The target is a helix-turn-helix type 11 domain-containing protein from Nostocales. The site spans helices, strands and neighbouring loops, and mixes aromatic side chains with charged ones.

Target sequence: MNYINQIILEQLRSGGKTAGELKDTLECSYSVLDKALRELIEASEIEPGWSNDDCPVRIYKLKRKQGAIPFWMNQ

The starting binder, an antibody Fv: VH: EVQLVESGGGLVQPGGSLRLSCAASGFTISDYEMSWVRQAPGKGLEWVSLISTNGRTFYADSVKGRFIISRDNSKNTLYLQMNSLRAEDTAVYYCARSLGPYGMDVWGQGTTVTVSS VL: DIQLTQSPSFLSASVGDRVTITCRASQGIDSYLAWYQQKPGKAPKLLIYGADSLESGVPSRFSGSGSGTEFKLTISSLQPEDFATYYCQQLLQVPPLTFGQGTRLEIK

Here is the predicted structure of the unmutated complex.
């Protein structure tokens, strides 16, 4: 998991975001961002969705993992 | 092998109904966004409807209120219920899958709907 | 709704030529643009996604560029099998997932 992917995951903790919102934070090209988003989708860390407004746009959000055990339960 | 196969097209009179099916194999349909895209004779591609992975549905204005997209995950099949059909609905209907930024990477062969008196 | 306008609508070119097709969006769509090739009687085939990413199995003579409102599909050396109609599509906003009107490419 590279630095850009970790920043994306952190940004998405506050909710789903558009690629434009993520790009503004990361200060990278769309090519770099799109590669990172694809890697995270393929790793099942994020999922694409649609915003809940009158003109839905593409967003990305953290994927909820069923049955995940918090790390403090395994310590 | 990943494949989509449409069926259910045919000749129907204006005001009639048809139900299109799109059988998927090689992948789980609920993991993807699924669309219907149509193409009238000699014309370009027109997006018709999408069902998202969580089941939200979207429609082109030209079909909203008349067409219903749905899926049956146990049969791995996408459907398009077409009601109140009009001549301008005459087209080849394709189903296609997509996932976020990837575009529509798998298409079926199409099924033809002809709406004529 | 986002409108996509392709130019030219029709293009005739010779084998070996460099061909460029433009897609212009009525508003910014970031990199959410795909290109498709369609041959007569066949379903469309995805060529490019994310404005510039080549789909697996697509010949490297195809390339995509652009962001925001202006996008280009380039065929670096036209082959006889490239005779087809080409469509762009925006995937940022639904409904609709808009297609361009198409560009018909004929080989001289």
């Amino acid at each position: 998991m590279n630095y850009i992917n970790q920043i994306i995951l952190e940004q998405l903790r506050s909710g789903g975001k558009t690629a434009g919102e993520l790009k503004d934070t990361l200060e990278c090209s769309y090519s770099v961002l799109d590669k990172a988003l694809r890697e995270l989708i393929e790793a099942s860390e994020i999922e694409p969705g649609w915003s809940n407004d009158d003109c839905p746009v593409r967003i990305y959000k953290l994927k909820r993992k069923q049955g995940a055990i918090p790390f403090w339960m395994n310590q | 092998e990943v494949q989509l196969v449409e069926s259910g097209g045919g000749l129907v009179q204006p005001g009639g109904s048809l139900r299109l099916s799109c059988a998927a194999s090689g992948f789980t349909i609920s993991d993807y966004e699924m669309s219907w895209v149509r193409q009238a004779p000699g014309k370009g591609l027109e997006w018709v409807s999408l069902i998202s992975t969580n089941g939200r549905t979207f429609y082109a204005d030209s079909v909203k209120g008349r067409f219903i997209i749905s899926r049956d995950n146990s049969k791995n099949t996408l459907y398009l219920q077409m009601n109140s059909l009009r001549a301008e609905d005459t087209a080849v209907y394709y189903c296609a899958r997509s996932l976020g930024p990837y575009g529509m990477d798998v298409w079926g062969q199409g099924t033809t709907v002809t709406v004529s008196s | 709704d986002i409108q996509l306008t392709q130019s030219p609508s029709f293009l005739s070119a010779s084998v070996g030529d460099r061909v460029t097709i433009t897609c212009r969006a009525s508003q910014g769509i970031d990199s959410y643009l795909a290109w498709y090739q369609q041959k007569p009687g066949k379903a469309p085939k995805l060529l490019i996604y994310g404005a510039d990413s080549l789909e697996s199995g697509v010949p490297s003579r195809f390339s995509g560029s652009g962001s925001g409102t202006e996008f280009k599909l380039t065929i670096s050396s036209l082959q006889p099998e490239d005779f087809a109609t080409y469509y762009c599509q925006q995937l940022l906003q639904v409904p609709p997932l808009t297609f361009g009107q198409g560009t018909r490419l004929e080989i001289k």

All structures and binding effects here are model predictions, and experiments might show something different. Numbering runs sequentially along each chain, and binder residues are marked heavy or light.

At the start, heavy Glu33, heavy Phe58, light Val94 and light Leu97 gather around target Trp50, while heavy CDR3 and light CDR1 reach toward the helices. Each candidate is compared with the reference, the best design so far.

Could changing light tyrosine 32 to histidine boost affinity for the target? Yes, it is predicted to boost binding. In CDR1, the tyrosine lies against target Arg58 and Tyr60 and hydrogen-bonds to the latter. The smaller histidine keeps the packing without that bond. Elsewhere, light Ser67 meets target Tyr30, and light Ser53 loses its bond to target Arg38. These exchanges do not clearly explain the gain. This candidate becomes the reference.

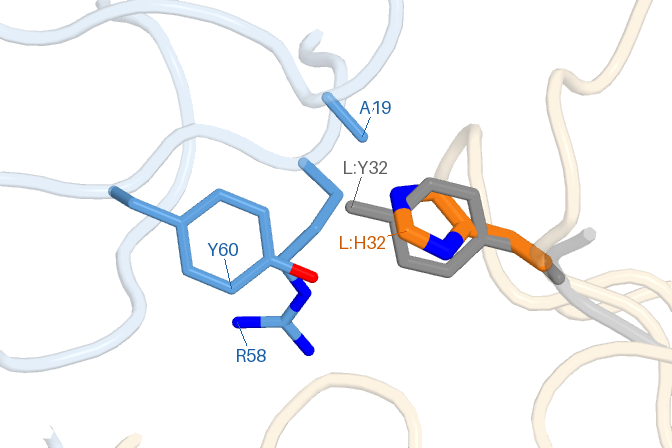
Light tyrosine 32 to histidine beside target Arg58 and Tyr60, with the old side chain gray, the new one orange and target residues blue. Throughout, dashed lines are the polar contacts of just the one model drawn; the text counts only contacts that most of the models share.

What is the binding outcome of heavy glutamate 33 to valine with light histidine 32 to alanine? Predicted binding is severely impaired, and no reliable complex emerges. Valine cannot supply the CDR1 glutamate's salt bridge to target Arg58 or its hydrogen bond to target Trp50, and alanine lacks the ring that rests on target Arg58 and Tyr60. Either loss could be responsible.

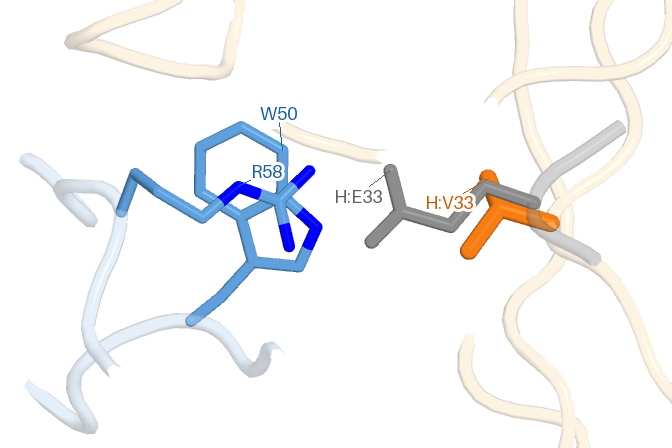
Heavy glutamate 33 to valine, overlaid on the reference pose near target Trp50 and Arg58.

Should light histidine 32 back to tyrosine, with light glutamine 93 to arginine, count as a gain of binding? No, the predicted effect is neutral. The tyrosine hydrogen-bonds to target Tyr60 again, and the CDR3 arginine stays against target Val57 while bonding to the backbone of target Cys55. However, light Asp30 and Ser31 lose their hold on target Tyr30, which may cancel those additions.

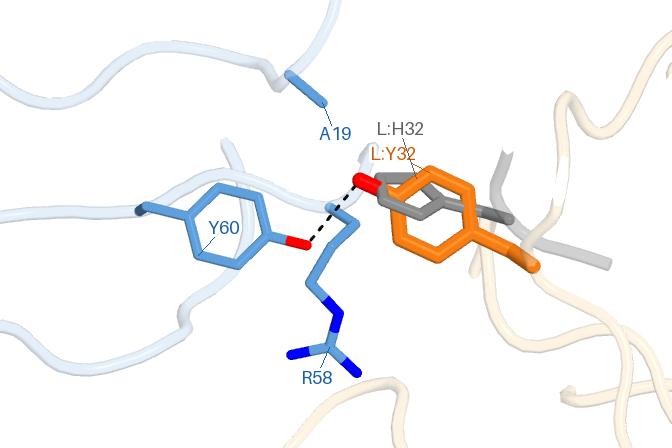
Light histidine 32 to tyrosine, with target Ala19, Arg58 and Tyr60.

How would binding shift with heavy tyrosine 102 to phenylalanine and light tyrosine 49 to methionine? It is expected to stay about level. Without its hydroxyl, the heavy CDR3 ring gives up a bond to the backbone of target Arg38 but lies against both that residue and target Ile41, plausibly an even trade. Light position 49, in the framework, only grazes target Arg38 either way.

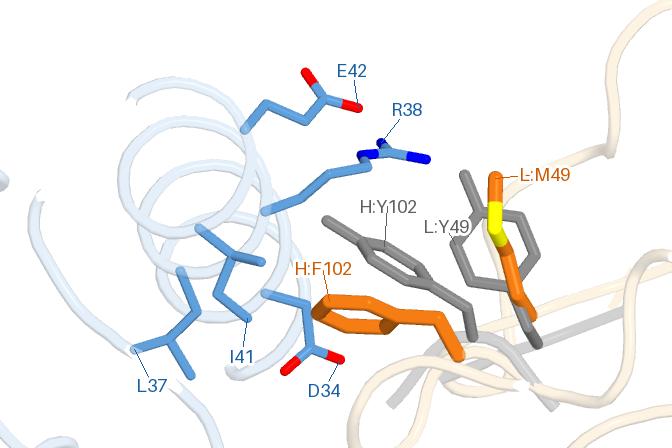
Heavy tyrosine 102 to phenylalanine and light tyrosine 49 to methionine, near target Arg38 and Ile41.

Would light aspartate 30 to leucine and light serine 31 to leucine disrupt binding? Yes, modelled binding weakens. Both CDR1 leucines touch target Tyr30, but hydrogen bonds disappear: the aspartate's to target Gly20 and Tyr30, and the serine's to target Asp34. Light His32 and Ser67 also lose packing. A greasy group beside the target's carboxylate may be costly, though the pair cannot be separated here.

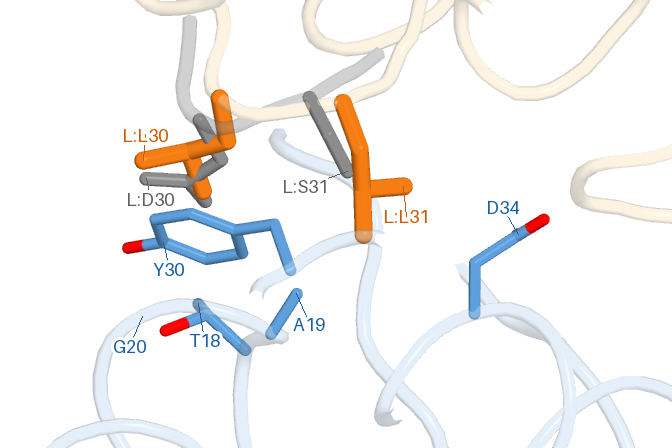
Light aspartate 30 and serine 31, each to leucine, near target Gly20, Tyr30 and Asp34.

Could heavy glutamate 33 to isoleucine with heavy leucine 50 to lysine raise affinity? No, predicted binding falls sharply, with no dependable placement on the target. The salt bridge to target Arg58 again becomes impossible, and a positive charge replaces a CDR2 leucine at the edge of target Trp50. Both changes plausibly suit this aromatic, basic patch poorly.

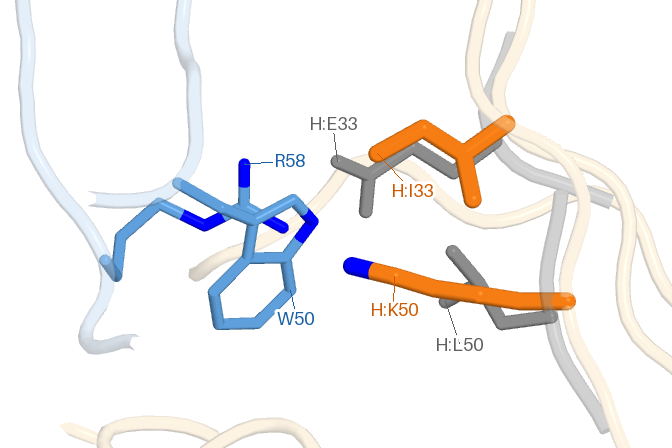
Heavy glutamate 33 to isoleucine and heavy leucine 50 to lysine, overlaid on the reference pose by target Trp50 and Arg58.

Is heavy asparagine 54 to aspartate with light valine 94 to threonine a gain-of-binding candidate? No, computed binding is about the same. The CDR2 aspartate only brushes target Lys61, forming no salt bridge. Threonine, branched like valine, preserves the packing against target Trp50 and the backbone bond to target Pro56, so shape may matter more here than strict hydrophobicity.

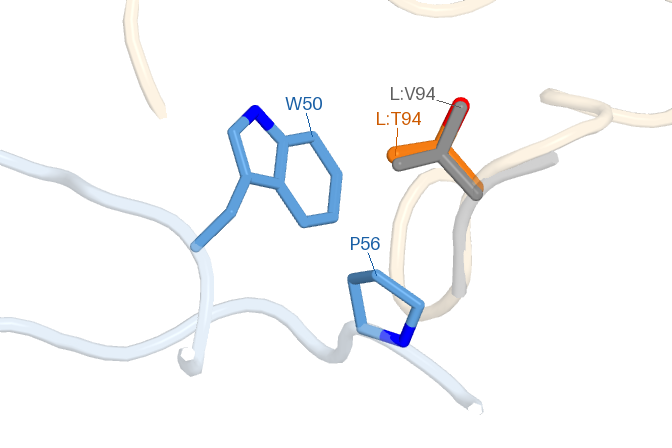
Light valine 94 to threonine, beside target Trp50 and Pro56.

How would binding respond to light leucine 92 to lysine and light valine 94 to tryptophan? It is predicted to weaken greatly. These CDR3 positions keep their backbone bonds to target Arg58 and Pro56. Yet lysine loses the leucine's contact with target Val57, and tryptophan rests on target Pro56 instead of Trp50. Backbone pairing apparently needs well-fitting side chains alongside it.

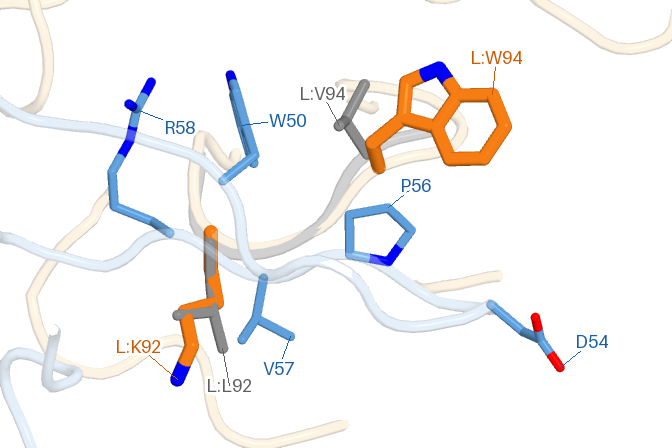
Light leucine 92 to lysine and light valine 94 to tryptophan, near target Trp50, Pro56, Val57 and Arg58.

Would light leucine 97 to phenylalanine disrupt binding? Yes, and the predicted loss is large. Either CDR3 side chain contacts target Trp50, while heavy Arg56 loses its bond to that residue's backbone. So small a change in contacts hardly explains the result. Perhaps the larger, rigid ring crowds a space that leucine fills comfortably.

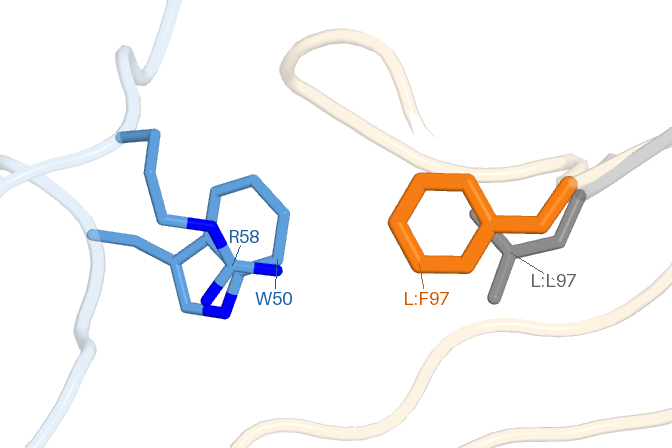
Light leucine 97 to phenylalanine near target Trp50 and Arg58, with the old binder overlaid on the new pose.

Could heavy serine 52 to glycine boost affinity? No, predicted binding stays level. This CDR2 serine only skims target Trp50, and glycine makes no lasting contact, so there seems to be little to lose.

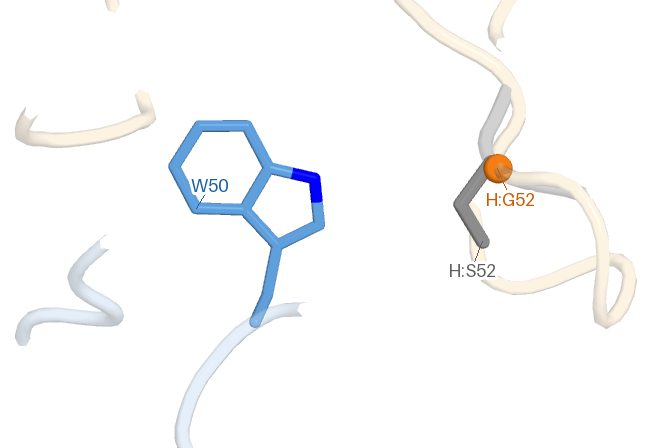
Heavy serine 52 to glycine, beside target Trp50.

What outcome follows from heavy glutamate 33 to glutamine with heavy phenylalanine 58 to tryptophan? Modelled binding is badly impaired, and the complex cannot be placed with confidence. Glutamine keeps the glutamate's shape but lacks the charge that pairs with target Arg58. Tryptophan enlarges a CDR2 ring already seated against target Trp50 and Pro56. Lost charge, added bulk or both could account for the fall.

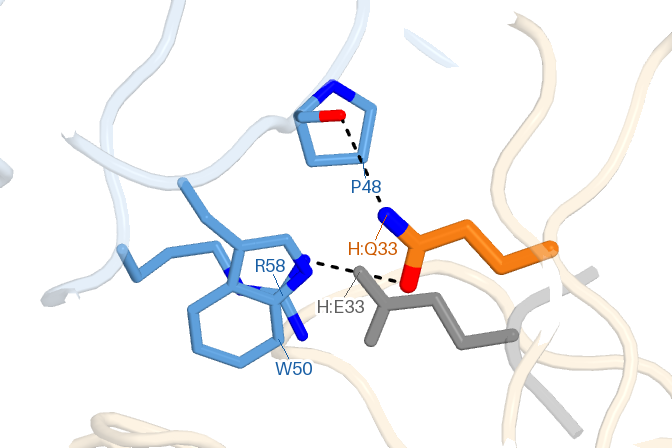
Heavy glutamate 33 to glutamine, with target Pro48, Trp50 and Arg58.

Should heavy serine 52 to aspartate with light glycine 50 to leucine be considered a gain of binding? Yes, it gains predicted binding. The aspartate remains marginal to target Trp50, whereas leucine gives light CDR2 a side chain to lay against target Asp34. Heavy Pro101 gains contact with target Pro48, and light Asp30 with target Ala19, although heavy Arg56 loses its bond to target Trp50 and heavy Leu99 leaves target Ile41. Filling space beside the helix is a plausible benefit, but neither substitution is tested alone. Both enter the reference.

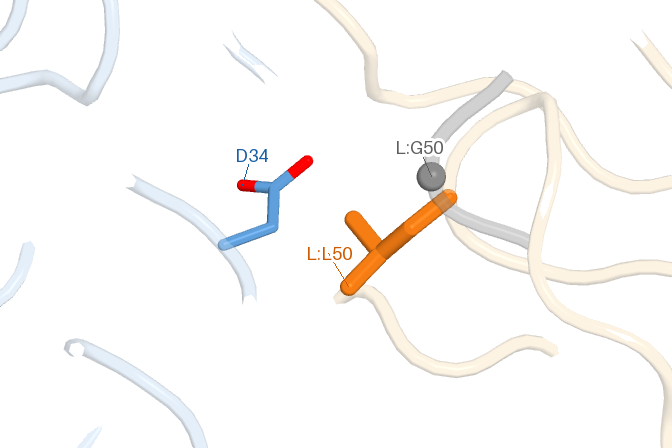
Light glycine 50 to leucine, beside target Asp34.

How would binding shift if the binder took on heavy phenylalanine 58 to leucine and heavy glycine 100 to arginine? It is expected to weaken drastically. Leucine loses the ring's packing against target Trp50 and scarcely reaches target Pro56. The CDR3 arginine makes only glancing contact with target Ile41 and Pro48, and brings bulk and positive charge to a position near target Arg58. Either substitution could do the damage.

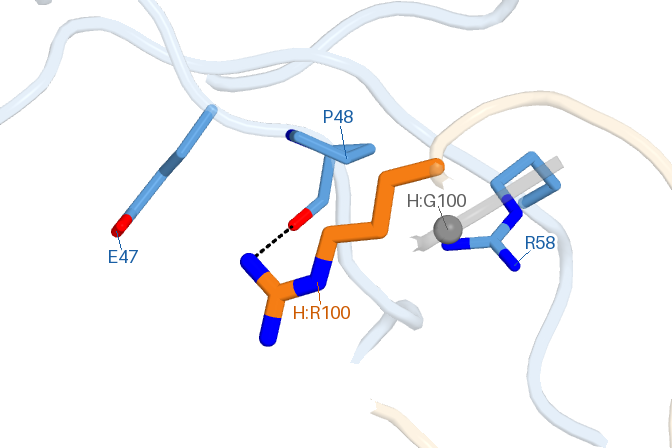
Heavy glycine 100 to arginine, near target Glu47, Pro48 and Arg58.

Would light aspartate 30 to glutamate disrupt binding? No, predicted binding looks undisturbed. The longer acid keeps the packing against target Ala19 and Tyr30 and the bond to the backbone of target Gly20. Its hydrogen bond to target Tyr30 goes, apparently at little net cost.

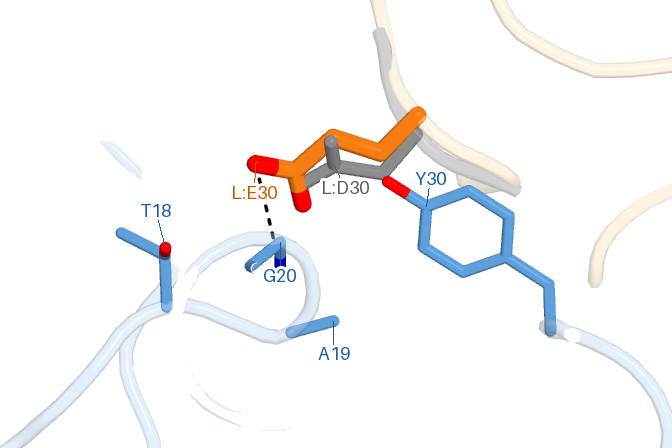
Light aspartate 30 to glutamate, with target Ala19, Gly20 and Tyr30.

Could light aspartate 30 to glycine with light serine 31 to threonine increase affinity? No, computed binding holds level. Glycine surrenders nearly all the aspartate's contacts, while threonine still touches target Tyr30 and hydrogen-bonds to target Asp34. Set beside the earlier leucine pair, this suggests that the polar group at light position 31 matters more than the acid next door.

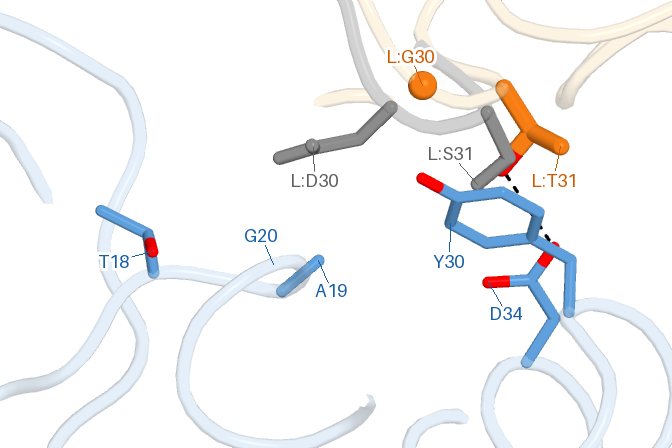
Light aspartate 30 to glycine and light serine 31 to threonine, near target Tyr30 and Asp34.

What is the binding outcome of light aspartate 30 to tyrosine? Predicted binding is essentially unchanged. The ring spreads over target Thr18, Ala19, Gly20 and Tyr30 but makes none of the aspartate's hydrogen bonds. Broader packing brings no net advantage at this seemingly permissive position.

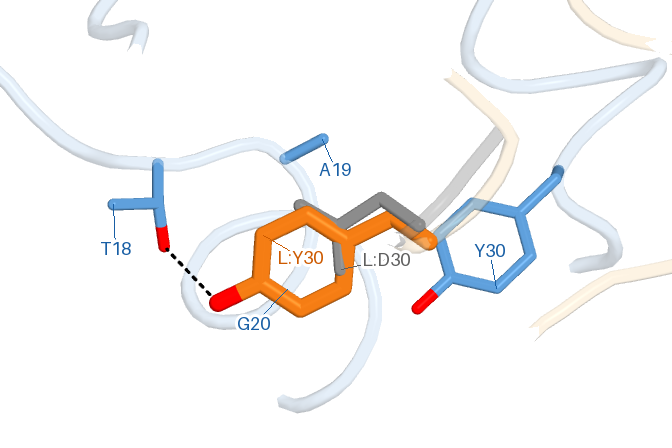
Light aspartate 30 to tyrosine, with target Thr18, Ala19, Gly20 and Tyr30.

Should heavy leucine 99 to glutamate with light serine 31 to asparagine count as a gain of binding? Yes, modelled binding improves. In the reference, the CDR3 leucine has no stable partner, whereas glutamate forms a salt bridge with target Arg38. Asparagine preserves the serine's contacts with target Tyr30 and Asp34. The new charge pair may outweigh some lost light-chain contacts and the approach of light Asp52 to the like-charged target Asp34, though its share is not isolated. Both substitutions are carried forward.

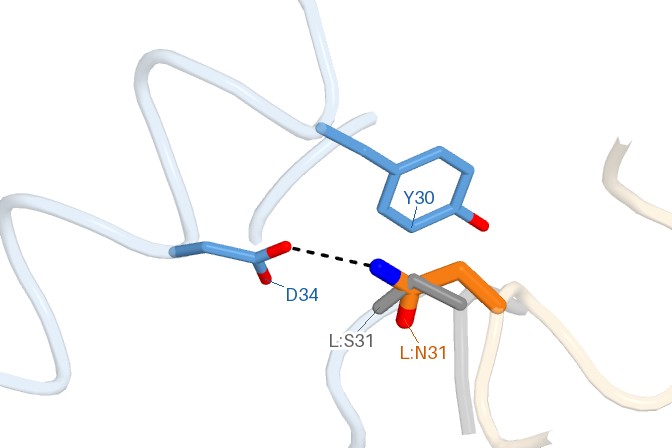
Light serine 31 to asparagine, beside target Tyr30 and Asp34.

Would heavy arginine 56 to lysine with light proline 95 to alanine disrupt binding? No, predicted binding is much the same. The CDR2 lysine loses the arginine's bond to the backbone of target Ser51, and alanine gives up a faint contact with target Pro56. Light Leu97 leaves target Trp50, but light Leu92 and Val94 settle against target Val57 and Pro56 respectively, perhaps compensating. The reference stands.

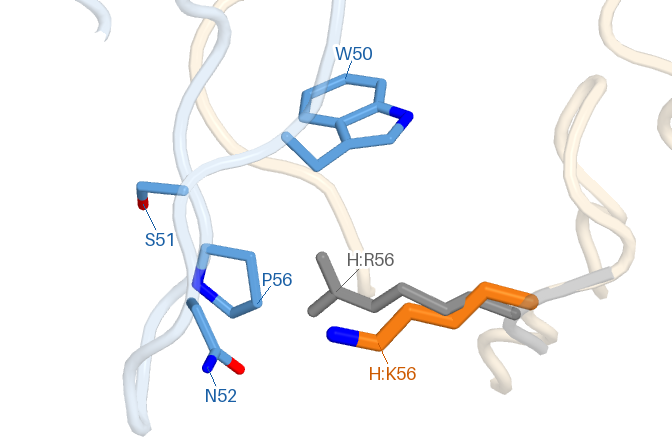
Heavy arginine 56 to lysine, near target Trp50, Ser51 and Asn52.

The best design overall therefore carries heavy Asp52 and Glu99 with light Asn31, His32 and Leu50. It is predicted to bind far better than the start, through a confidently modelled interface.

Its sequence: VH: EVQLVESGGGLVQPGGSLRLSCAASGFTISDYEMSWVRQAPGKGLEWVSLIDTNGRTFYADSVKGRFIISRDNSKNTLYLQMNSLRAEDTAVYYCARSEGPYGMDVWGQGTTVTVSS VL: DIQLTQSPSFLSASVGDRVTITCRASQGIDNHLAWYQQKPGKAPKLLIYLADSLESGVPSRFSGSGSGTEFKLTISSLQPEDFATYYCQQLLQVPPLTFGQGTRLEIK

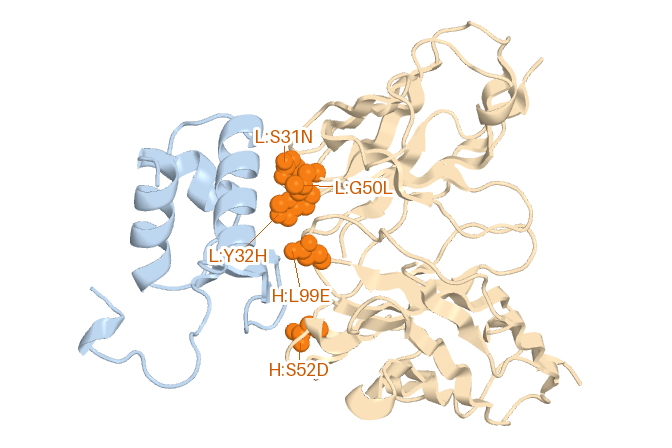
The final complex, with the target pale blue, the binder pale orange and side chains that differ from the start as orange spheres.

What, then, does this target want from a binder? The predictions favor acids facing its arginines: heavy Glu33 for target Arg58, and heavy Glu99 for target Arg38. Around target Trp50 they favor a close fit, with phenylalanine at heavy 58, leucine at light 97 and a small branched residue at light 94, while the backbones of light Leu92 and Val94 pair with the target's. Near target Asp34 they favor a hydrogen-bond donor at light 31 and leucine at light 50, and against target Arg58 and Tyr60, a ring such as histidine at light 32. Light 30 accepts varied side chains.

They disfavor removing the charge at heavy 33, adding bulk around target Trp50, placing arginine at heavy 100 and making light 30 and 31 both leucine. Most of these lessons rest on paired substitutions, so the clearest single warning is against phenylalanine at light 97.